# Designing a minibinder for streptococcal Gap3

The target is Gap3 from Streptococcus.

Target sequence: MTKQLISEIYWNEIRKGENYLYGSQIKFQEDLVNFYNPQLASGKPIVTFKSRTNYQGDRHSPDLPILIQGNRYLLEYQIDAVPANSFFLQLDFFNRQAEQIESIVLRNSGESFIFPKDTFTYTLTLMSAGCQSVTYQKFMIYDINDEEKKNHIVENRYLRELLPKDLDLVKNLIEYI

Starting binder: QLTRAQRDALQRIYDRLMEPFYEQVEEAGEQGASEADRERMLEDHERFAQQLIQYLRQRLRAQQ

Structure prediction before any mutation:
Amino acid sequence: MTKQLISEIYWNEIRKGENYLYGSQIKFQEDLVNFYNPQLASGKPIVTFKSRTNYQGDRHSPDLPILIQGNRYLLEYQIDAVPANSFFLQLDFFNRQAEQIESIVLRNSGESFIFPKDTFTYTLTLMSAGCQSVTYQKFMIYDINDEEKKNHIVENRYLRELLPKDLDLVKNLIEYI
Amino acid sequence: QLTRAQRDALQRIYDRLMEPFYEQVEEAGEQGASEADRERMLEDHERFAQQLIQYLRQRLRAQQ
């Protein structure tokens, strides 16, 4: 049984509608974020990460990775709260009609979940369970499927003219037609 | 674990990949493409860009 890291999710900036800003102090540092709000009610979202963005109003890369329906994944995190353990994570899954098809609560690092069938988009929300503050570094999603599989590493060959010209850090990793 | 420079590079690549696709979707709308057709175009472009970024992320980790 192997565990393969798919993505590391960082909180890089404030985005309207995705961060709880009312009464909050949020300090961004190199590799961590300090969130402070002693007035925050339990059950309120602190930050939400998305698997898709809206091209008409939000043209940024999605925070969350592409996952495969029916596969099992493991979520770990480097998040501390005051009081200790006063938060939880919530995954919400939606179909193409934007209807919620499933909601999963994870309370401990290293819990697994199955990516539901018919999922078009999903969100991951850091939720207060009565916290006064949170130190957020990242969370990580791992593929942990017991069946041997390639995890669908897509080795694609690309036309050079379809790719950006400034690929310096990664150009050696791309196979071209 | 990816460095900040690597994460920033992947973000820039995504933005640059998507820019012409957003333009194509807007142009298709100006030429009368249905909302359903434009949404499908957008889905295809987003999937392509995300798959490439996810692939590149895996390759960068393998170099470490």
């Amino acid at each position: 049984m192997t565990k393969q890291l798919i993505s590391e999710i960082y909180w890089n900036e404030i985005r309207k509608g995705e961060n709880y800003l009312y009464g909050s102090q949020i300090k961004f540092q190199e590799d961590l974020v300090n969130f402070y709000n002693p007035q925050l009610a339990s059950g309120k979202p602190i930050v939400t990460f998305k698997s898709r963005t809206n091209y008409q109003g939000d043209r940024h890369s999605p925070d969350l990775p592409i996952l495969i329906q029916g596969n099992r994944y493991l979520l770990e995190y480097q998040i501390d709260a005051v009081p200790a353990n006063s938060f939880f994570l919530q995954l919400d899954f939606f179909n193409r009609q934007a209807e919620q098809i499933e909601s999963i609560v994870l309370r401990n690092s290293g819990e697994s979940f199955i990516f539901p069938k018919d999922t078009f988009t999903y969100t991951l929300t850091l939720m207060s369970a009565g916290c006064q503050s949170v130190t957020y570094q990242k969370f990580m999603i791992y593929d942990i499927n017991d069946e041997e599989k390639k995890n669908h590493i897509v080795e694609n060959r690309y036309l050079r003219e379809l790719l950006p010209k400034d690929l310096d850090l990664v150009k050696n990793l791309i196979e071209y037609i | 674990q990816l460095t900040r420079a690597q994460r920033d590079a992947l973000q820039r690549i995504y933005d640059r990949l998507m820019e012409p696709f957003y333009e194509q979707v807007e142009e298709a709308g100006e030429q009368g493409a249905s909302e359903a057709d434009r949404e499908r175009m957008l889905e295809d472009h987003e999937r392509f860009a995300q798959q490439l970024i996810q692939y590149l992320r895996q390759r960068l980790r393998a170099q470490q």

Every structure and binding outcome here comes from computation rather than experiment.

## Contacts along the binder's two helices

Does combining Gln11→Phe, Glu46→Pro and Leu60→Gln weaken or strengthen the predicted association? It weakens it, and the mutant cannot be placed reliably. In the starting design, these residues touch target Ser61, form a salt bridge with target Arg52, and rest on target Val170 and Leu173, respectively. Proline removes that charge and may disrupt the second helix, but no single edit can be blamed. The starting design remains the parent, the best so far.

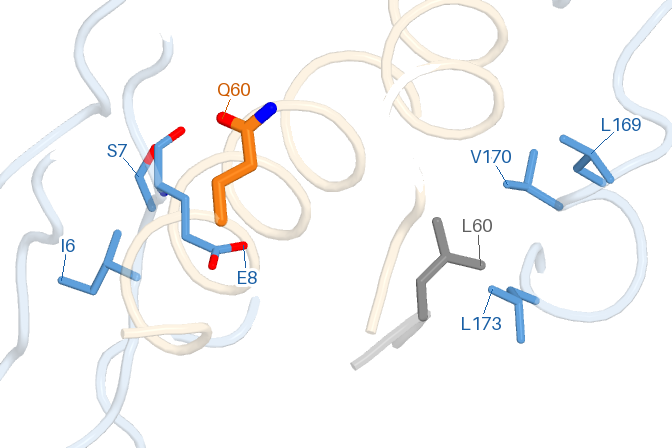
Leu60→Gln, overlaid on the earlier pose near target Leu169, Val170 and Leu173, with the old side chain gray, the new one orange and target residues blue. Each close-up shows one of several predicted models, with close polar atoms joined by dashes; the text goes by what most predictions agree on, which may be fewer bonds.

With Gln50→Phe and Arg61→Ile, would predicted binding remain the same? No, it would decrease. Binder Gln50 lies against target Pro62 and Ile66, and binder Arg61 against target Leu5. Both replacements are nonpolar, but the mutant's position is too uncertain to show what they touch.

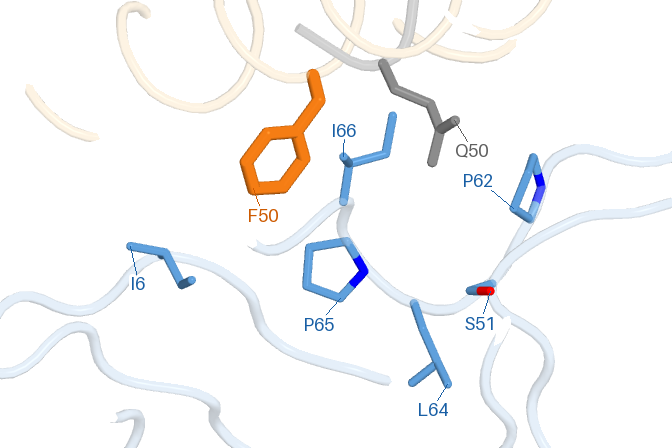
Gln50→Phe beside target Pro62, Leu64, Pro65 and Ile66.

Do Gln50→His and Gln51→Leu leave modelled binding better or worse? Better. Histidine keeps the contacts with target Pro62 and Ile66, adds Pro65 and hydrogen-bonds to the Leu64 backbone. Leucine settles against target Ile66, which glutamine only grazed. Fuller coverage of this nonpolar loop may outweigh the lost salt bridge between binder Glu26 and target Arg59. Both edits are kept.

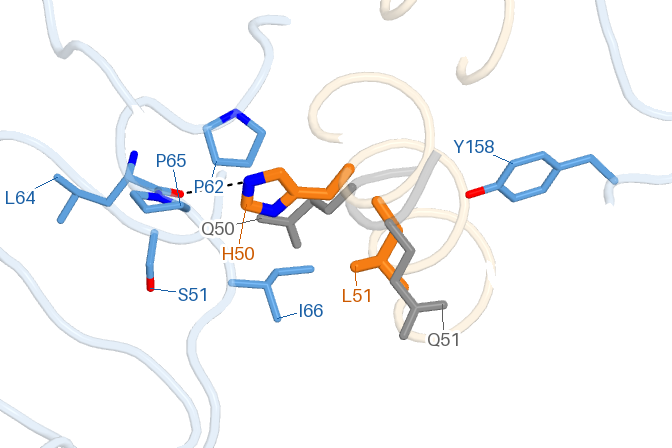
Gln50→His and Gln51→Leu with target Pro62, Leu64, Pro65 and Ile66.

What is the verdict on Gln11→Glu: tighter, looser or the same? Much tighter, by prediction. Glutamine touches target His60 and hydrogen-bonds to the Ser61 backbone. Glutamate gives up the His60 contact but bonds to both the backbone and side chain of Ser61, while binder Asp15 gains a hydrogen bond to target Tyr55. A carboxylate is a strong acceptor, which probably suits this serine. The edit joins the parent.

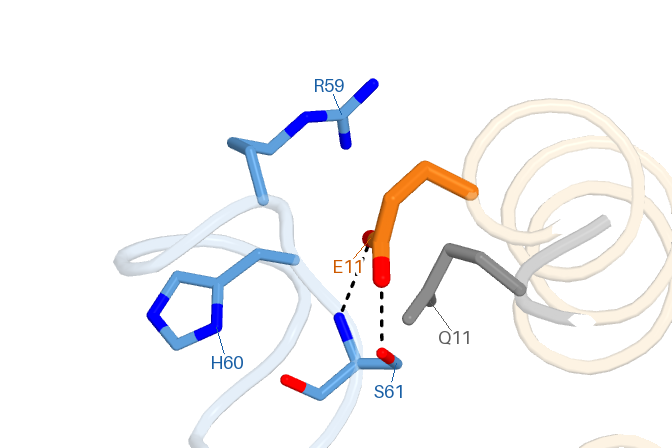
Gln11→Glu beside target Arg59, His60 and Ser61.

## The target's N-terminal strand and neighbouring surfaces

How do Gln1→Ser and Arg61→Tyr affect the bound state? It is predicted to be stabilised. Serine keeps the hydrogen bond to target Lys138 and adds one to Glu8. Tyrosine still rests on target Leu5, trading arginine's bond to the Ile6 backbone for packing and hydrogen bonds at Glu8. Binder Arg57 and Gln58 also engage this strand, so the benefit may be spread across several residues. Both edits carry forward.

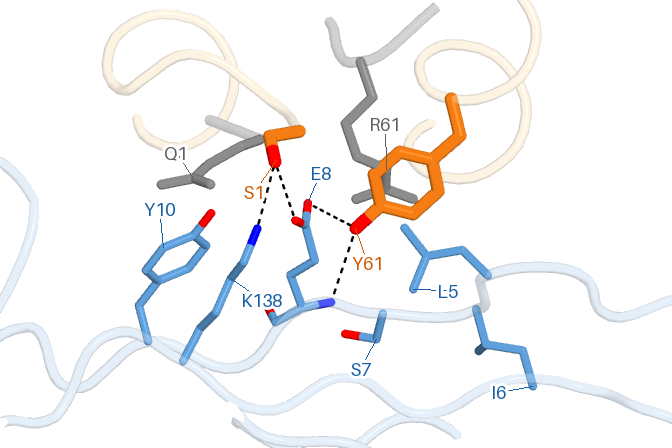
Gln1→Ser and Arg61→Tyr with target Leu5, Ile6, Glu8 and Lys138.

What happens to computed affinity when Leu60→Ile is introduced? It holds steady. Binder Leu60 no longer touches the target consistently in this parent, and neither does isoleucine, so the swap probably has little to alter. The parent stays.

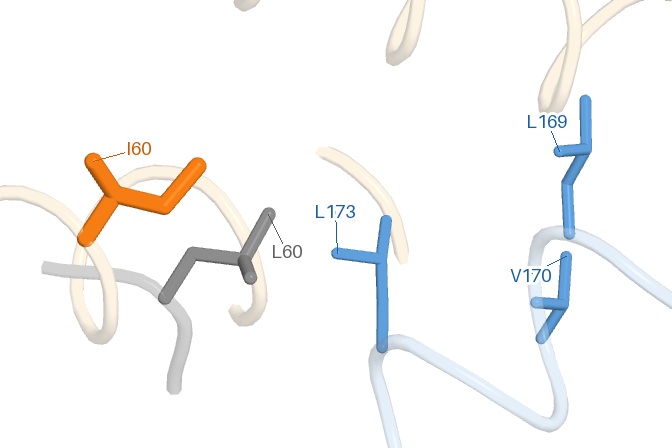
Leu60→Ile near target Leu169, Val170 and Leu173.

Does the mutant with Gln54→Trp and Tyr55→Asn associate more weakly or more strongly? Far more weakly, in the model. Binder Gln54 lies against target Pro65 and Ile66 and hydrogen-bonds to the Ile66 backbone. Tryptophan abandons these contacts for target Ile153. Binder position 55 has little contact before or after, making the loss of Gln54 the likelier cause, though it is not tested alone.

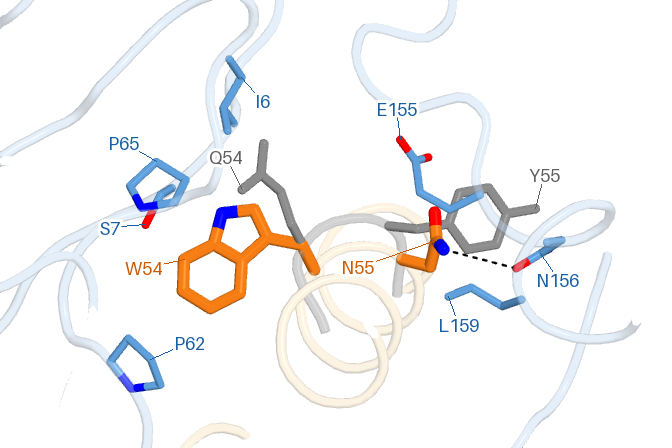
Gln54→Trp and Tyr55→Asn with target Pro62, Pro65, Glu155 and Asn156.

If Glu11→Thr and Tyr61→Arg were the only differences from the parent, would binding be unchanged? No, it is expected to decrease. The shorter threonine touches target His60 but loses both bonds to Ser61. Arginine still contacts target Leu5 and Glu8, with its hydrogen bonds now going to the Leu5 and Ile6 backbone. The missing Ser61 bonds are a plausible cause, although the whole binder also shifts.

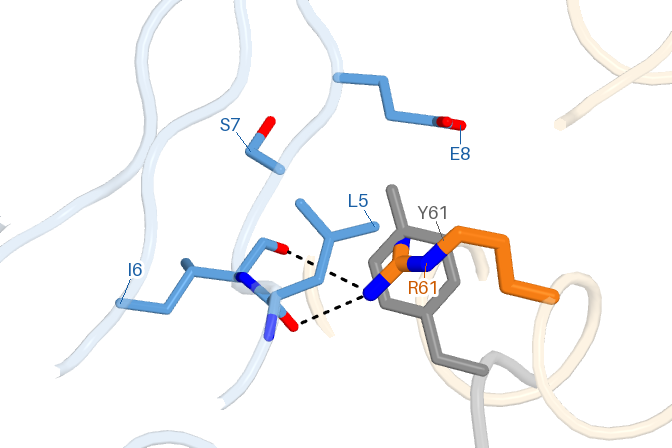
Tyr61→Arg along target Leu5, Ile6, Ser7 and Glu8.

Is binding better or worse after Tyr14→His and Arg57→Lys? Neither; the predictions are about equal. Binder Tyr14 spans target Tyr55, His60, Ser61 and Pro62, whereas histidine reaches only Tyr55 and Ser61. Lysine hydrogen-bonds to target Ser7, where arginine packed. Each keeps some of the original chemistry, a ring or a positive charge, which may suffice. Neither is adopted.

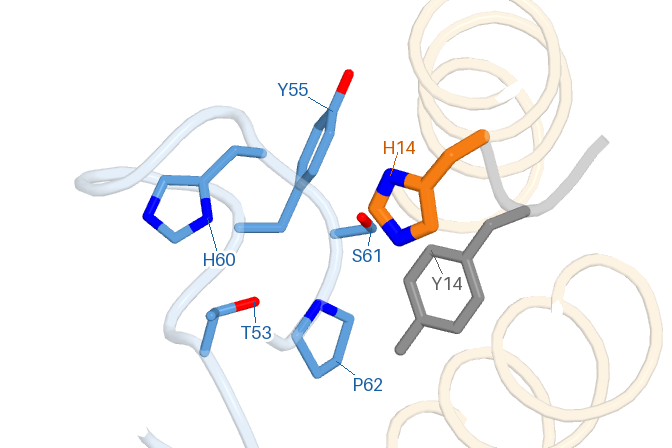
Tyr14→His among target Tyr55, His60, Ser61 and Pro62.

Do Ser1→Tyr and Leu52→Asn give tighter, looser or similar binding? Looser, as computed. Tyrosine loses serine's hydrogen bonds to target Glu8 and Lys138. Asparagine leaves target Leu163, a natural nonpolar partner for leucine, and instead touches and hydrogen-bonds to Tyr158. Either loss could account for the decline.

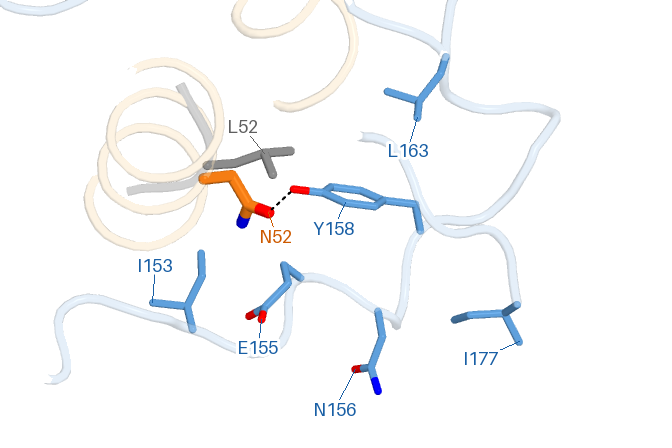
Leu52→Asn near target Tyr158 and Leu163.

What impact do Tyr14→Asp and Arg16→Ile have on the modelled complex? It is greatly destabilised. Aspartate hydrogen-bonds to target Ser61 but gives up all the ring's packing, and binder Glu11 loses its bond to the Ser61 backbone. Isoleucine puts a nonpolar group against target Asp166, where arginine had no lasting contact. Since histidine was tolerated at binder position 14, losing the ring may matter, but the two edits are not separated.

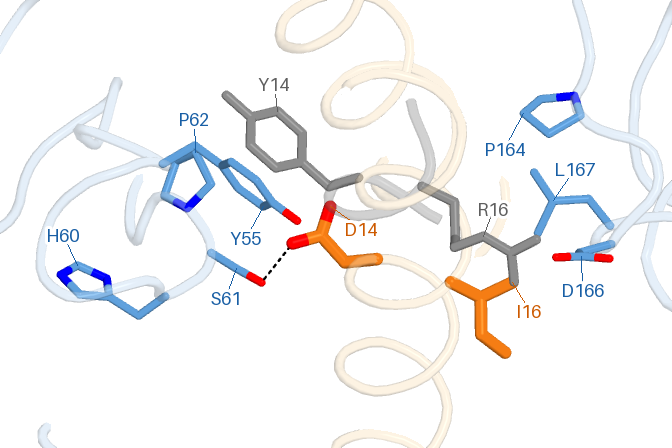
Tyr14→Asp and Arg16→Ile with target Tyr55, His60, Ser61, Pro62 and Asp166.

Where does predicted affinity go with Tyr61→Ala? It stays about level. Alanine only brushes target Leu5 and Glu8, losing tyrosine's packing and hydrogen bonds. Binder Leu2 and Arg4 gain contacts at target Tyr10 and Asn12, which might compensate. Tyrosine therefore looks dispensable despite its extensive contacts, though the parent retains it.

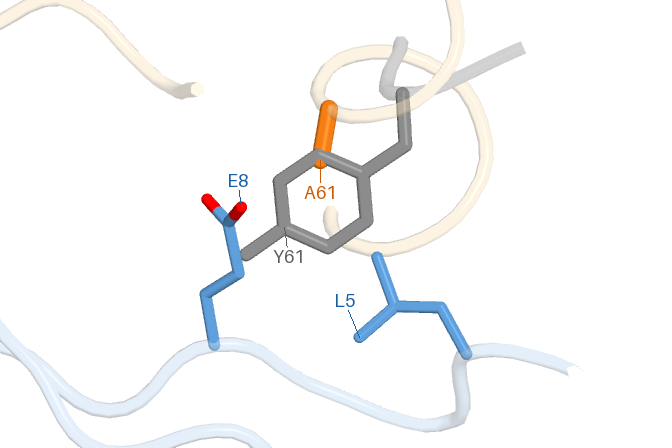
Tyr61→Ala beside target Leu5 and Glu8, with the old binder overlaid on the new pose.

## The interface rim and the target's loops

Do Tyr55→Ser, Arg59→Asn and Leu60→Phe together weaken or strengthen the association? The model says they do neither. None of these binder positions holds a steady contact in the parent. Serine and asparagine merely skim target Asn156 and Leu173, respectively, and phenylalanine finds no partner, suggesting a tolerant rim. The parent is unchanged.

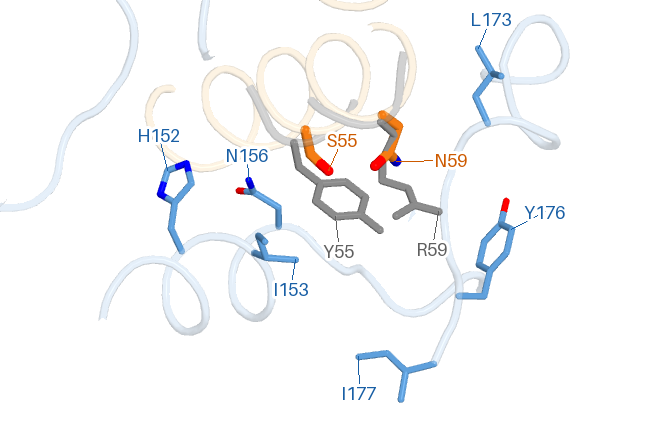
Tyr55→Ser and Arg59→Asn near target Ile153, Asn156 and Leu173.

Would Asp15→Val, Pro20→Ala and Tyr55→Thr leave predicted binding as it is? No, it would increase. Valine keeps aspartate's packing on target Tyr55 without the hydrogen bond. Binder position 20 stays clear of the target, though replacing proline may steady the first helix, and threonine scarcely reaches target Ile153. Elsewhere, binder Arg4 and Arg7 gain salt bridges to target Asp31. The contacts single out no edit, and all three carry forward.

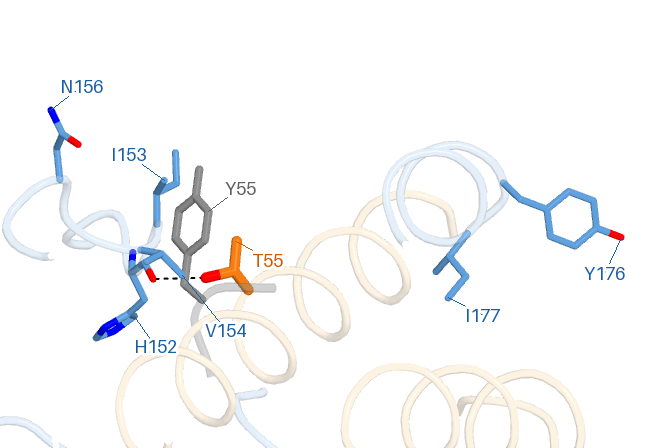
Binder Tyr55→Thr near target Ile153, Val154 and Asn156.

Are His50→Gln and Thr55→Tyr better or worse for binding? Neither; the computed result is much the same. Glutamine keeps target Pro62 and Ile66, drops Pro65, and hydrogen-bonds to the backbone of Ser51 instead of Leu64. Tyrosine loses threonine's faint contact with target Ile153. Reverting both at no clear cost suggests that their companion edits contributed to the earlier gains. The parent stands.

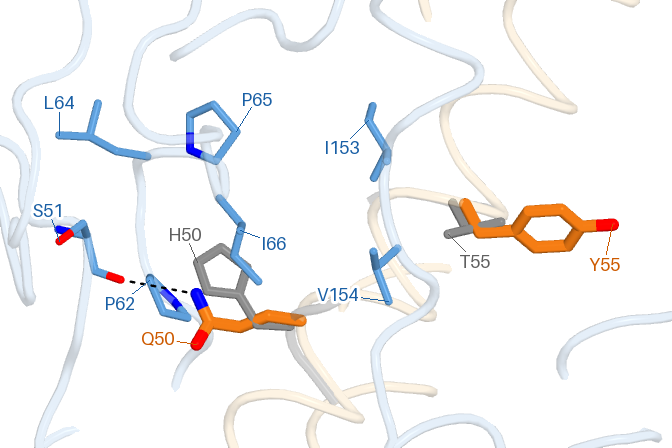
His50→Gln and Thr55→Tyr with target Ser51, Pro62, Ile66 and Ile153.

Is Arg7→Ile tighter, looser or the same? About the same, by prediction. Isoleucine preserves the packing on target Tyr10, but the salt bridges from binder positions 4 and 7 to target Asp31 both disappear. They apparently add little, and the edit is not kept.

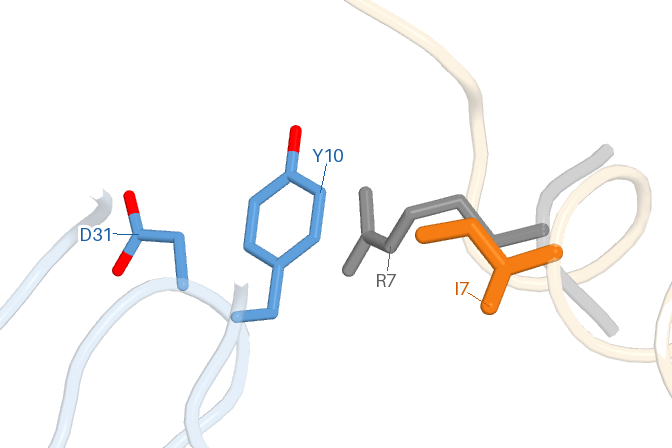
Arg7→Ile beside target Tyr10 and Asp31.

## What Gap3 wants from a binder

The best design carries Gln1→Ser, Gln11→Glu, Asp15→Val, Pro20→Ala, Gln50→His, Gln51→Leu, Tyr55→Thr and Arg61→Tyr. It is predicted to bind far better than the starting design, with a confidently modelled interface.

Final binder: SLTRAQRDALERIYVRLMEAFYEQVEEAGEQGASEADRERMLEDHERFAHLLIQTLRQRLYAQQ

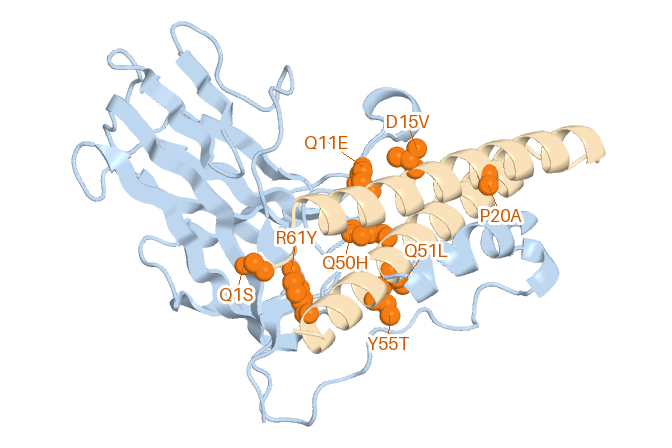
The final complex, with the target pale blue, the binder pale orange and side chains that differ from the start as orange spheres.

The predictions favor a binder centred on the target stretch from Tyr55 to Ile66. The clearest preference is glutamate at binder position 11, accepting hydrogen bonds from target Ser61. Paired edits also support a ring at binder position 14 against target Tyr55 and Ser61, histidine or glutamine at 50, and leucine at 51 and glutamine at 54 against target Ile66. Binder Glu43 and Glu46 form salt bridges with target Arg96 and Arg52, though neither is tested alone.

Binder positions 7, 60 and 61 each accept a single substitution with little predicted change, and 55 and 59 also appear tolerant. The predictions argue against threonine or phenylalanine at 11, aspartate at 14, proline at 46, phenylalanine at 50, tryptophan at 54, and losing the small polar residue at 1 or the nonpolar one at 52. Each of these warnings comes from a combined mutant, so it is less certain than the preference for Glu11.